# A nanobody meets a YwbE family protein

Our target is a YwbE family protein, and this is the sequence we work with: MRKKPEFHDRVQKVAERDGRQRSGICPGAKVKIVRKQDQATGRTTEGRVKEVLTRSTYHPHGIKVRLEDGTIGRVKDVC

Our binder is a nanobody, which starts out as: QVQLQESGGGLVQPGGSLRLSCAASGFTFSSNNMYWVRQAPEKGLEWVSTITSSGSTTYYKDSVKGRFTVSRDNAKNTLYLQMNSLKPEDAAQYYCATIIRIDGDLYFYRGQGTQVTVSS

In silico complex, binder last:
Amino acid sequence: MRKKPEFHDRVQKVAERDGRQRSGICPGAKVKIVRKQDQATGRTTEGRVKEVLTRSTYHPHGIKVRLEDGTIGRVKDVC
Amino acid sequence: QVQLQESGGGLVQPGGSLRLSCAASGFTFSSNNMYWVRQAPEKGLEWVSTITSSGSTTYYKDSVKGRFTVSRDNAKNTLYLQMNSLKPEDAAQYYCATIIRIDGDLYFYRGQGTQVTVSS
Repeated sequence: MRKKPEFHDRVQKVAERDGRQRSGICPGAKVKIVRKQDQATGRTTEGRVKEVLTRSTYHPHGIKVRLEDGTIGRVKDVC
Repeated sequence: QVQLQESGGGLVQPGGSLRLSCAASGFTFSSNNMYWVRQAPEKGLEWVSTITSSGSTTYYKDSVKGRFTVSRDNAKNTLYLQMNSLKPEDAAQYYCATIIRIDGDLYFYRGQGTQVTVSS
């Protein structure tokens, strides 16, 4: 088990990987998203982020992204 | 101890070129995506480019596509950014960065940066 880093100005803990913090989501990241049509079931679609669509640093329902295959949804998990 | 050391910045004229390097240690470089981010005075960090751990896929901010090329050499634990056709708006402190998961938490690491200045 790796030691957790001490906080330094060049190291920052990103918020939980639940997809609500934009800072943890960059193009190229592997994520699981929930598409709008899947919100009732919670079914996820996995892919790599092509573009981050949410401009704010936080969204309570997940940061909205477009995947490489064109699929759009809100991040539920950052892999 | 994760360490990232950027180099290769400098002063260039508009239209000029620079090649940035980033030496990495203290983590398994070949298992991590790498990023270039930049920061101009009194602005937040801006994502510039991503390269996947194997180097097979690259991503660019729209304003740098066709001008910047990210690459990596996993045998040398080194990340590169070739910057061509530089514009005044590209002037910034450039950082290489990675995101590492430790016990379920994500940590953003960056180096001290290297300054790129573009002036006529």

The site to keep in mind includes a target strand running from Arg10 to Glu16, followed by Arg17 in a loop. It also takes in the stretch from Gly24 to Ala29, along with Arg48, Lys50, Glu68 and Val78, so the surface mixes charged side chains with small nonpolar ones. We number each chain sequentially, without an antibody numbering scheme.

However plausible they look, the structures and binding effects here are all computed, and none is measured. In each round, a script mutates the best design so far, which we call the parent.

## The CDR1 and CDR3 loops

We begin with Asn33His, in the binder's CDR1. The starting nanobody has no reliable modelled position on the target, so we cannot say what Asn33, or any of its other residues, touches. Relative to the parent, the mutation is predicted to be detrimental to binding. The complex remains uncertain, and no contact explains why an imidazole ring does worse than a small amide. We keep Asn33.

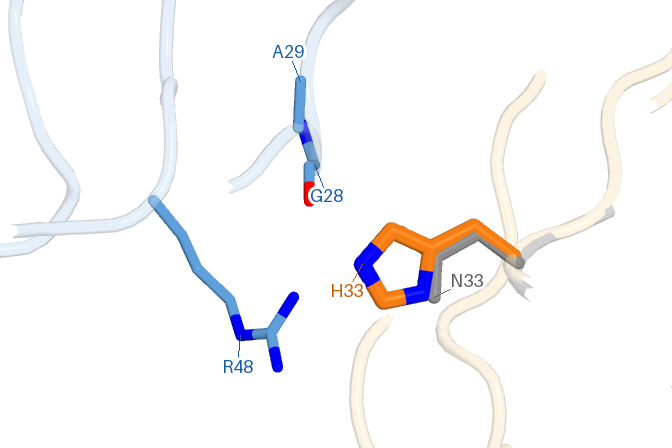
Asn33His is shown with the old side chain in gray, the new one in orange, and target residues Gly28, Ala29 and Arg48 in blue. These views use one predicted model apiece and draw its polar contacts as dashes; some don't hold up in repeat predictions, and the text doesn't count them.

Round two tries Asn33Gln, which keeps the amide and extends it by one carbon. Our summary of the prediction is a neutral change, and the parent stays. There are still no dependable contacts, but the comparison suggests that this position accepts a flexible amide more readily than a ring.

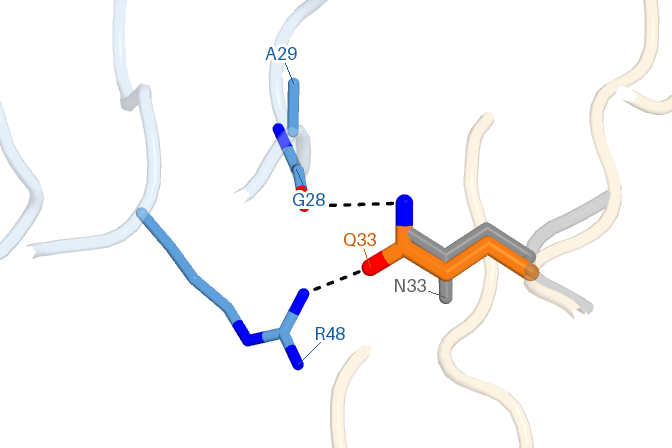
Asn33Gln is shown with target Gly28, Ala29 and Arg48.

Round three pairs Tyr35Phe in CDR1 with Asp103Asn in CDR3, removing a hydroxyl and a negative charge whose partners are unknown. When we evaluate the pair, the result is a looser predicted binder than the parent. Its placement is unresolved, and either mutation could be responsible. Neither goes forward.

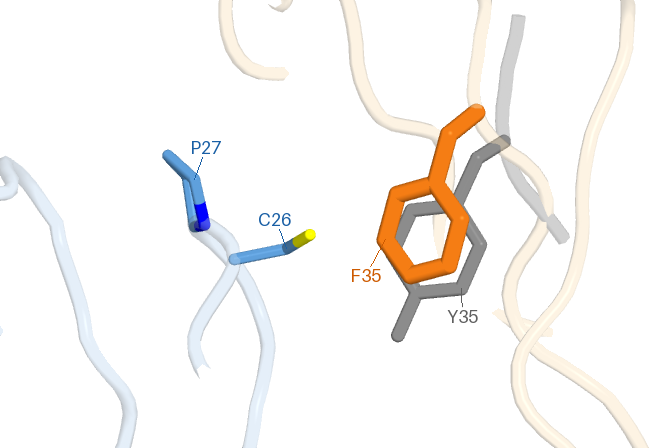
Tyr35Phe is shown with target Cys26 and Pro27.

In round four, Leu106His puts a polar ring in place of a hydrophobic CDR3 side chain. The mutation is expected to be neutral for binding, so leucine stays. Since neither design docks convincingly, this tells us little about what the position would need in a formed interface.

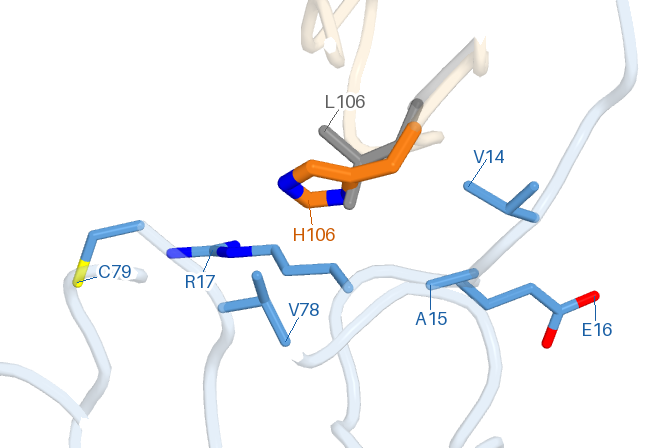
Leu106His is shown with target Val14 through Arg17, Val78 and Cys79.

Round five moves next door with Tyr107Glu, exchanging an aromatic ring for a carboxylate. In summary, it is a predicted setback, and we discard it. Losing the ring or adding the charge might matter, but we have no trustworthy contacts to decide between them.

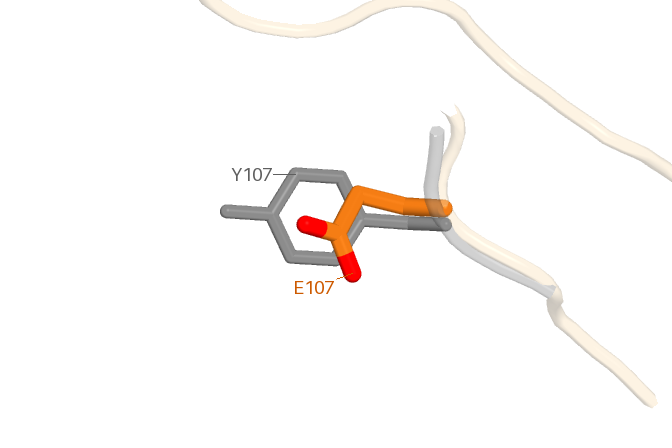
Tyr107Glu is shown with the old binder laid onto the new pose and no target residue near enough to draw.

Round six evaluates Phe108Tyr, which adds a hydroxyl to the next ring along CDR3. The resulting nanobody is predicted to bind about as tightly as the parent. The hydroxyl seems to be tolerated, though it does nothing to settle where the binder sits, and we leave it behind.

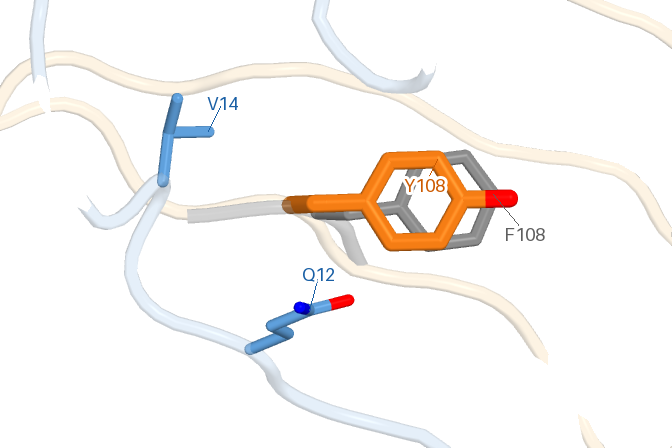
Phe108Tyr is shown with target Gln12 and Val14.

## CDR2 and its companion loops

Round seven takes us to CDR2, where Ser54Asp replaces a small hydroxyl side chain with an acid. The mutation is likely, by prediction, to be neutral for binding. The site has several basic residues, but we see no reliable sign that this acid finds one. The parent is unchanged.

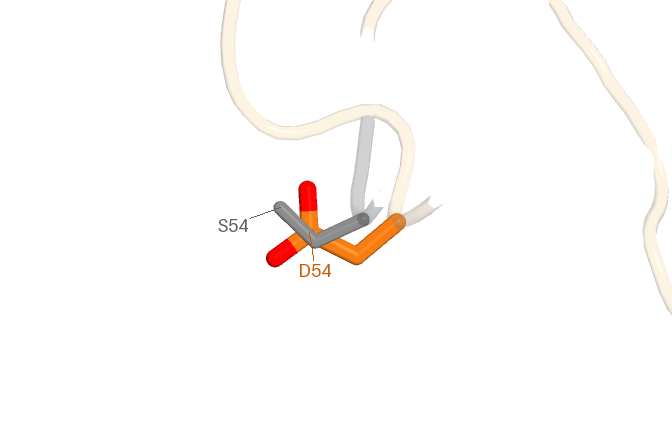
Ser54Asp is shown with no target residue close enough to draw.

Round eight returns to CDR3 with Tyr107Val, offering a small, branched hydrocarbon in place of the ring. The computed verdict is a setback, and tyrosine stays. We have no firm geometry, but valine is uncharged, so charge alone cannot explain both losses at this position.

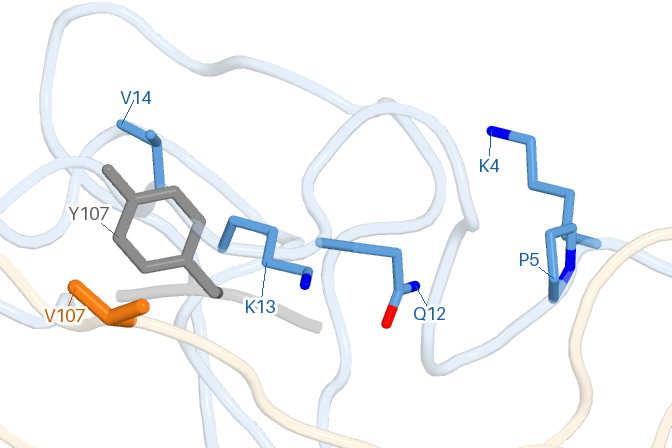
Tyr107Val is shown with target Lys4, Pro5 and Gln12 through Val14.

In round nine it is Tyr107Pro that we evaluate, and we get a looser predicted binder than the parent, again without a clear docking position. Proline restricts the backbone and removes its amide hydrogen. Yet glutamate, valine and proline all fall short, so the simplest inference is that the large aromatic side chain is useful. We retain it.

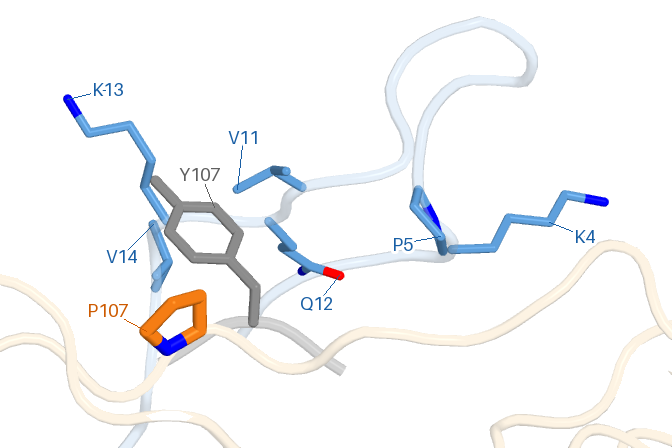
Tyr107Pro is shown with target Lys4, Pro5 and Val11 through Val14.

Round ten combines Thr50Asn in CDR2 with Phe108Gln in CDR3, placing amides at positions whose partners we cannot assign. Together they are expected to be detrimental to binding, and both are dropped. The model is too uncertain to supply a reason, and we cannot separate their effects.

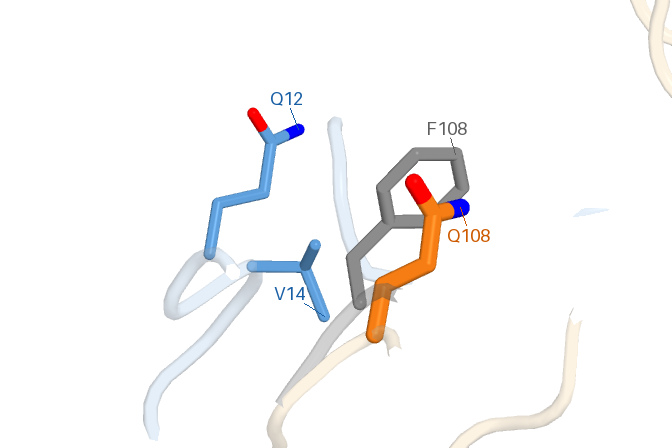
Phe108Gln is shown with target Gln12 and Val14.

Round eleven is Tyr35Ile, trading the CDR1 ring for a branched aliphatic group. It comes out as a predicted setback, with no dependable contacts to inspect. Both designs lacking Tyr35 fare worse, which hints that tyrosine suits this position, although only this round tests it alone. We still hold the starting sequence.

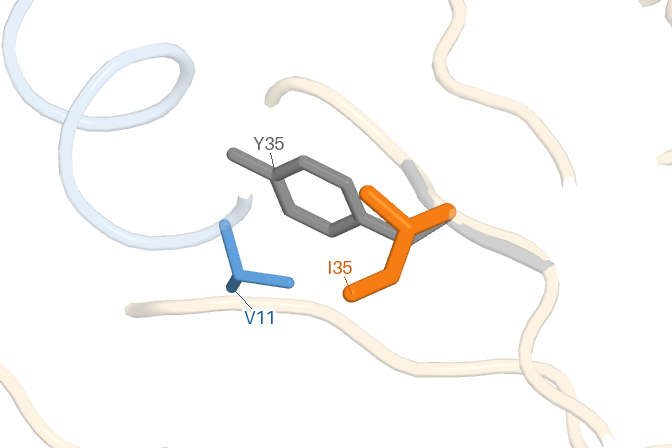
Tyr35Ile is shown with target Val11, with the old binder laid onto the new pose.

Round twelve adds an acid to CDR2 with Ser53Asp and removes one from CDR3 with Asp105Ala. Neither original residue has a known partner. The resulting nanobody is predicted to be a far tighter binder than the parent, and it becomes the new parent.

Now we have contacts to read. Binder Asp53 forms a salt bridge with target Arg48, and binder Ala105 rests against target Lys13. The salt bridge plausibly anchors CDR2, while alanine may let CDR3 approach the strand without the cost of stripping water from a carboxylate. The mutations arrive together, so we cannot credit either alone.

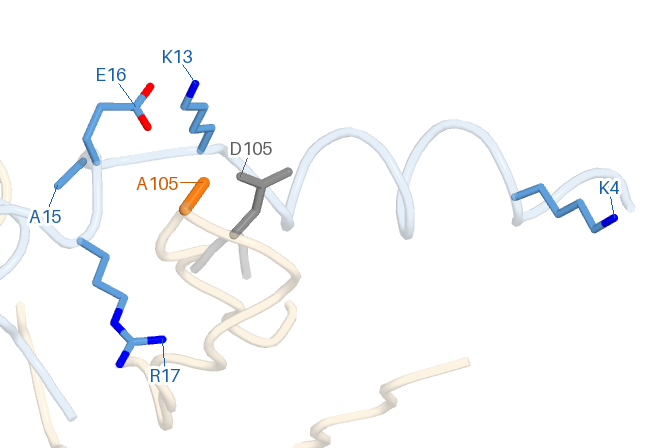
Asp105Ala is shown with target Lys4, Lys13, Ala15, Glu16 and Arg17.

## CDR3 along the target strand

Round thirteen is Gly104Tyr. In the parent, the backbone of this glycine hydrogen bonds to the backbone of target Arg17. The mutation is predicted to be beneficial for binding, and we carry it forward. Tyr104 makes the same backbone bond, so the contacts do not explain the gain. One possibility is that replacing a flexible glycine helps the loop hold its bound shape.

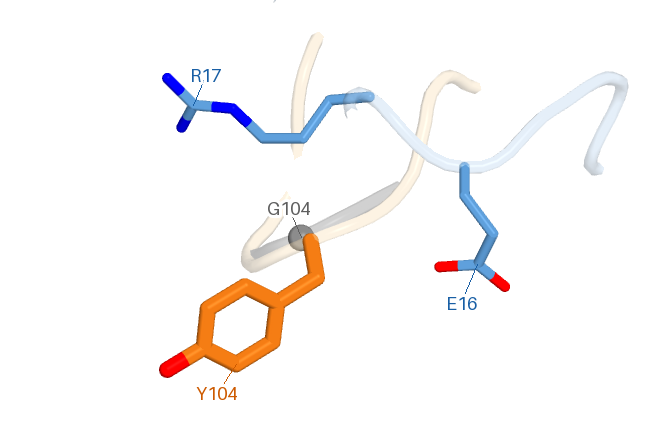
Gly104Tyr is shown with target Glu16 and Arg17.

Round fourteen tries Phe108Met. The phenylalanine lies against target Val14, and its backbone hydrogen bonds to that of target Gln12. Our summary is a predicted improvement, and Met108 joins the parent.

The bond to Gln12 survives, but this residue's packing against Val14 disappears, as does the packing of binder Leu106 against target Ala15. Those losses hardly explain a gain. Perhaps a flexible, nonpolar chain fits more easily here than a ring. That would agree with the neutral tyrosine and the unfavorable pair containing glutamine, though both belong to an earlier parent.

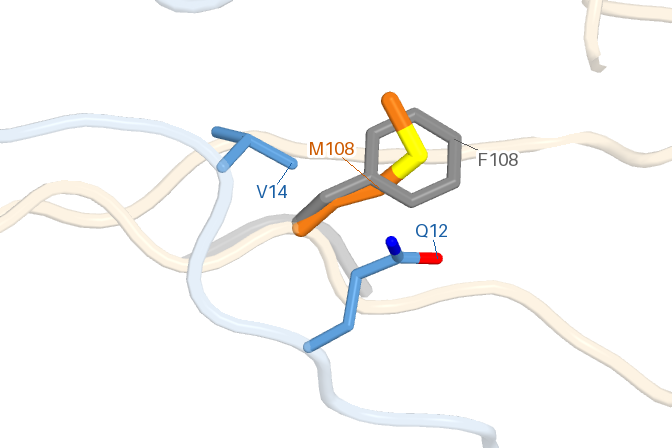
Phe108Met is shown with target Gln12 and Val14.

Round fifteen combines Asn33His with Leu106Lys. In this parent, binder Asn33 hydrogen bonds to target Arg48 and to the backbone of target Gly28. Binder Leu106 pairs its backbone with target Val14 and Ala15, and nestles against target Arg17, Gly24 and Val78. On evaluation, the double mutant is a far looser predicted binder, and we keep the parent.

The nanobody no longer has a credible position on the target. Lysine would bring a positive charge into a partly nonpolar spot beside Arg17, and histidine could disrupt the asparagine's hydrogen bonds. Asn33His is also unfavorable in round one, so we cannot simply blame the lysine.

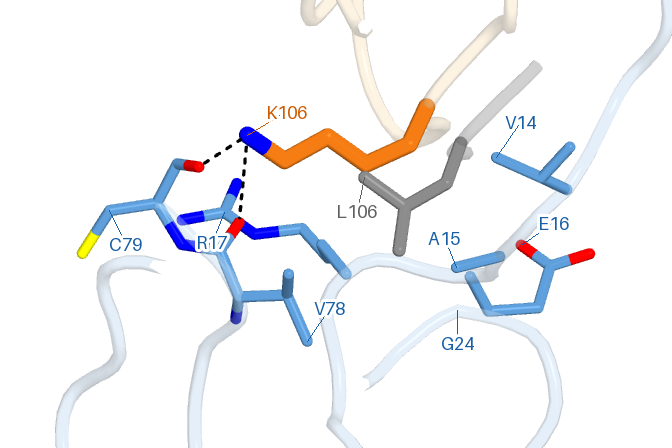
Leu106Lys is shown with target Val14 through Arg17, Gly24, Val78 and Cys79.

Round sixteen changes that leucine alone, with Leu106Tyr, at its seat among target Arg17, Gly24 and Val78. The mutation is expected to be strongly detrimental to binding, and it is dropped. The modelled complex again loses definition, possibly because the ring is too large for the space. The neutral result for histidine need not conflict with this, since the starting design has no well-defined interface to lose.

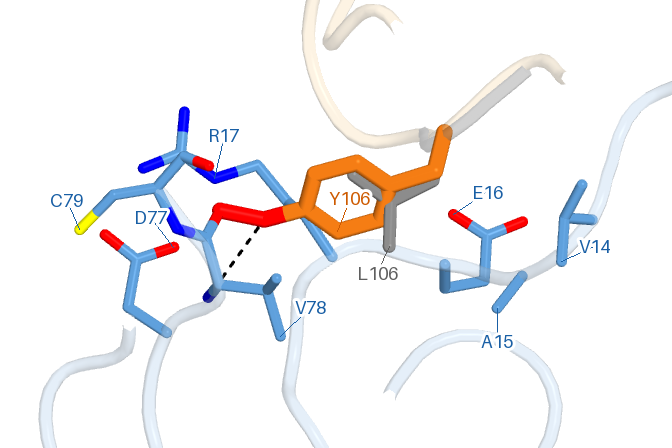
Leu106Tyr is shown with target Val14 through Arg17 and Asp77 through Cys79.

## Around target Arg48 and Val78

Round seventeen is Thr52Tyr in CDR2, where the threonine leans on target Arg48. The prediction amounts to a large setback, so Thr52 stays.

Look at what the variant gains, though. Tyr52 touches target Gly28 and Arg48 and hydrogen bonds to target Glu68. Binder Tyr59 reaches target Lys50, and binder Gln112 both touches and hydrogen bonds to target Arg10. But the salt bridge from binder Asp53 to Arg48 is gone. The bulky ring probably disturbs that pairing, and the added contacts apparently cannot compensate.

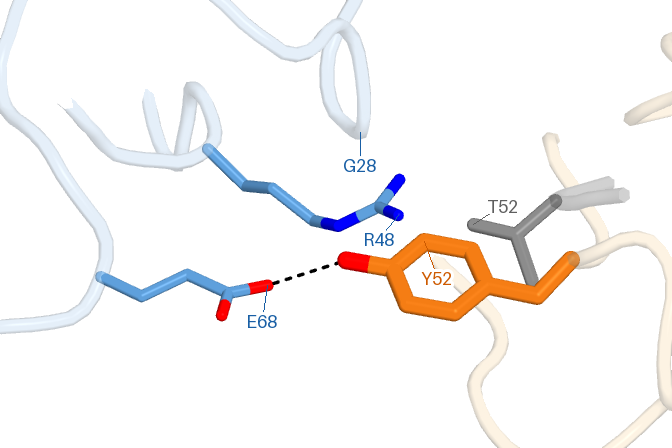
Thr52Tyr is shown with target Gly28, Arg48 and Glu68.

Round eighteen evaluates Leu106Trp, placing an indole where leucine meets target Arg17, Gly24 and Val78. The result is a far looser predicted binder than the parent, with no reliable docking, and we keep leucine. Tryptophan offers plenty of hydrophobic surface, so, taken with tyrosine, it suggests that size and shape matter here.

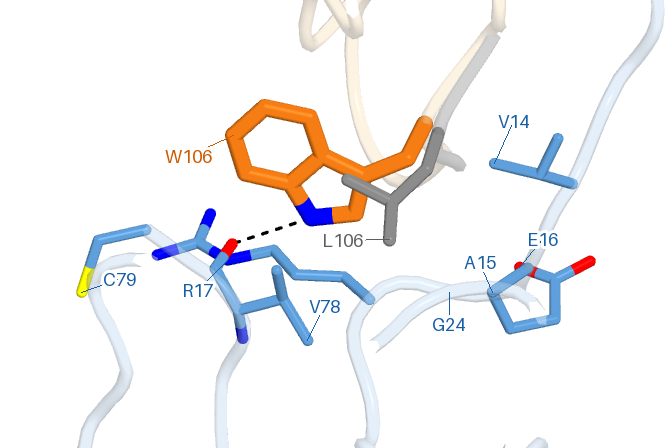
Leu106Trp is shown with target Val14 through Arg17, Gly24, Val78 and Cys79.

## The interface as a whole

The best design overall comes from round fourteen and carries Ser53Asp, Gly104Tyr, Asp105Ala and Phe108Met. It is predicted to bind far better than the start, and its interface is modelled with confidence.

Here is its sequence: QVQLQESGGGLVQPGGSLRLSCAASGFTFSSNNMYWVRQAPEKGLEWVSTITDSGSTTYYKDSVKGRFTVSRDNAKNTLYLQMNSLKPEDAAQYYCATIIRIDYALYMYRGQGTQVTVSS

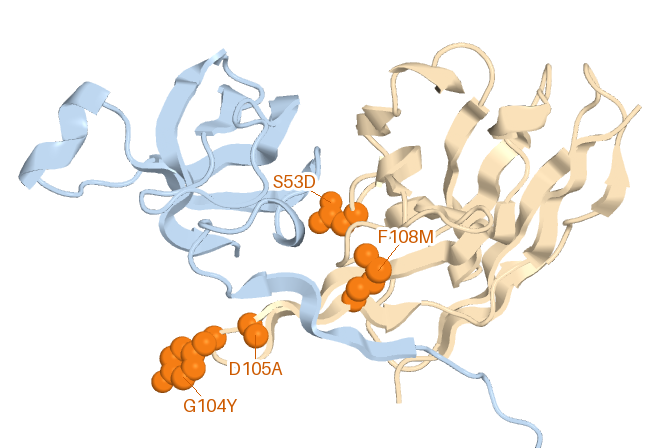
The whole final complex is shown with the target in pale blue, the binder in pale orange, and side chains that differ from the start as orange spheres.

So what does this target want? First, the predictions favor a binder that runs alongside its strand, backbone to backbone. Binder Tyr104 pairs with target Arg17, Leu106 with Val14 and Ala15, Met108 with Gln12, and framework Arg110 with Arg10. Along that stretch of the binder, they favor tyrosine over glycine at 104, a medium-sized aliphatic leucine at 106, an aromatic tyrosine at 107 against target Val11 and Lys13, and flexible methionine at 108.

Second, they favor an acid at binder position 53 that reaches target Arg48, together with a small, uncharged alanine at 105. Binder Asn33 and Thr52 also meet Arg48, with compact polar side chains. Nearby, binder Tyr35 covers target Cys26, while binder Trp47, Thr50 and Tyr59 gather around target Pro27, although none of those last three is tested alone.

The predictions argue against bulky rings at binder positions 52 and 106, histidine at 33, and giving up the tyrosines at 35 and 107. Lysine at 106 is suspect too. Above all, they favor side chains that leave the strand pairing and the Arg48 salt bridge intact, even when a larger one would touch more of the target.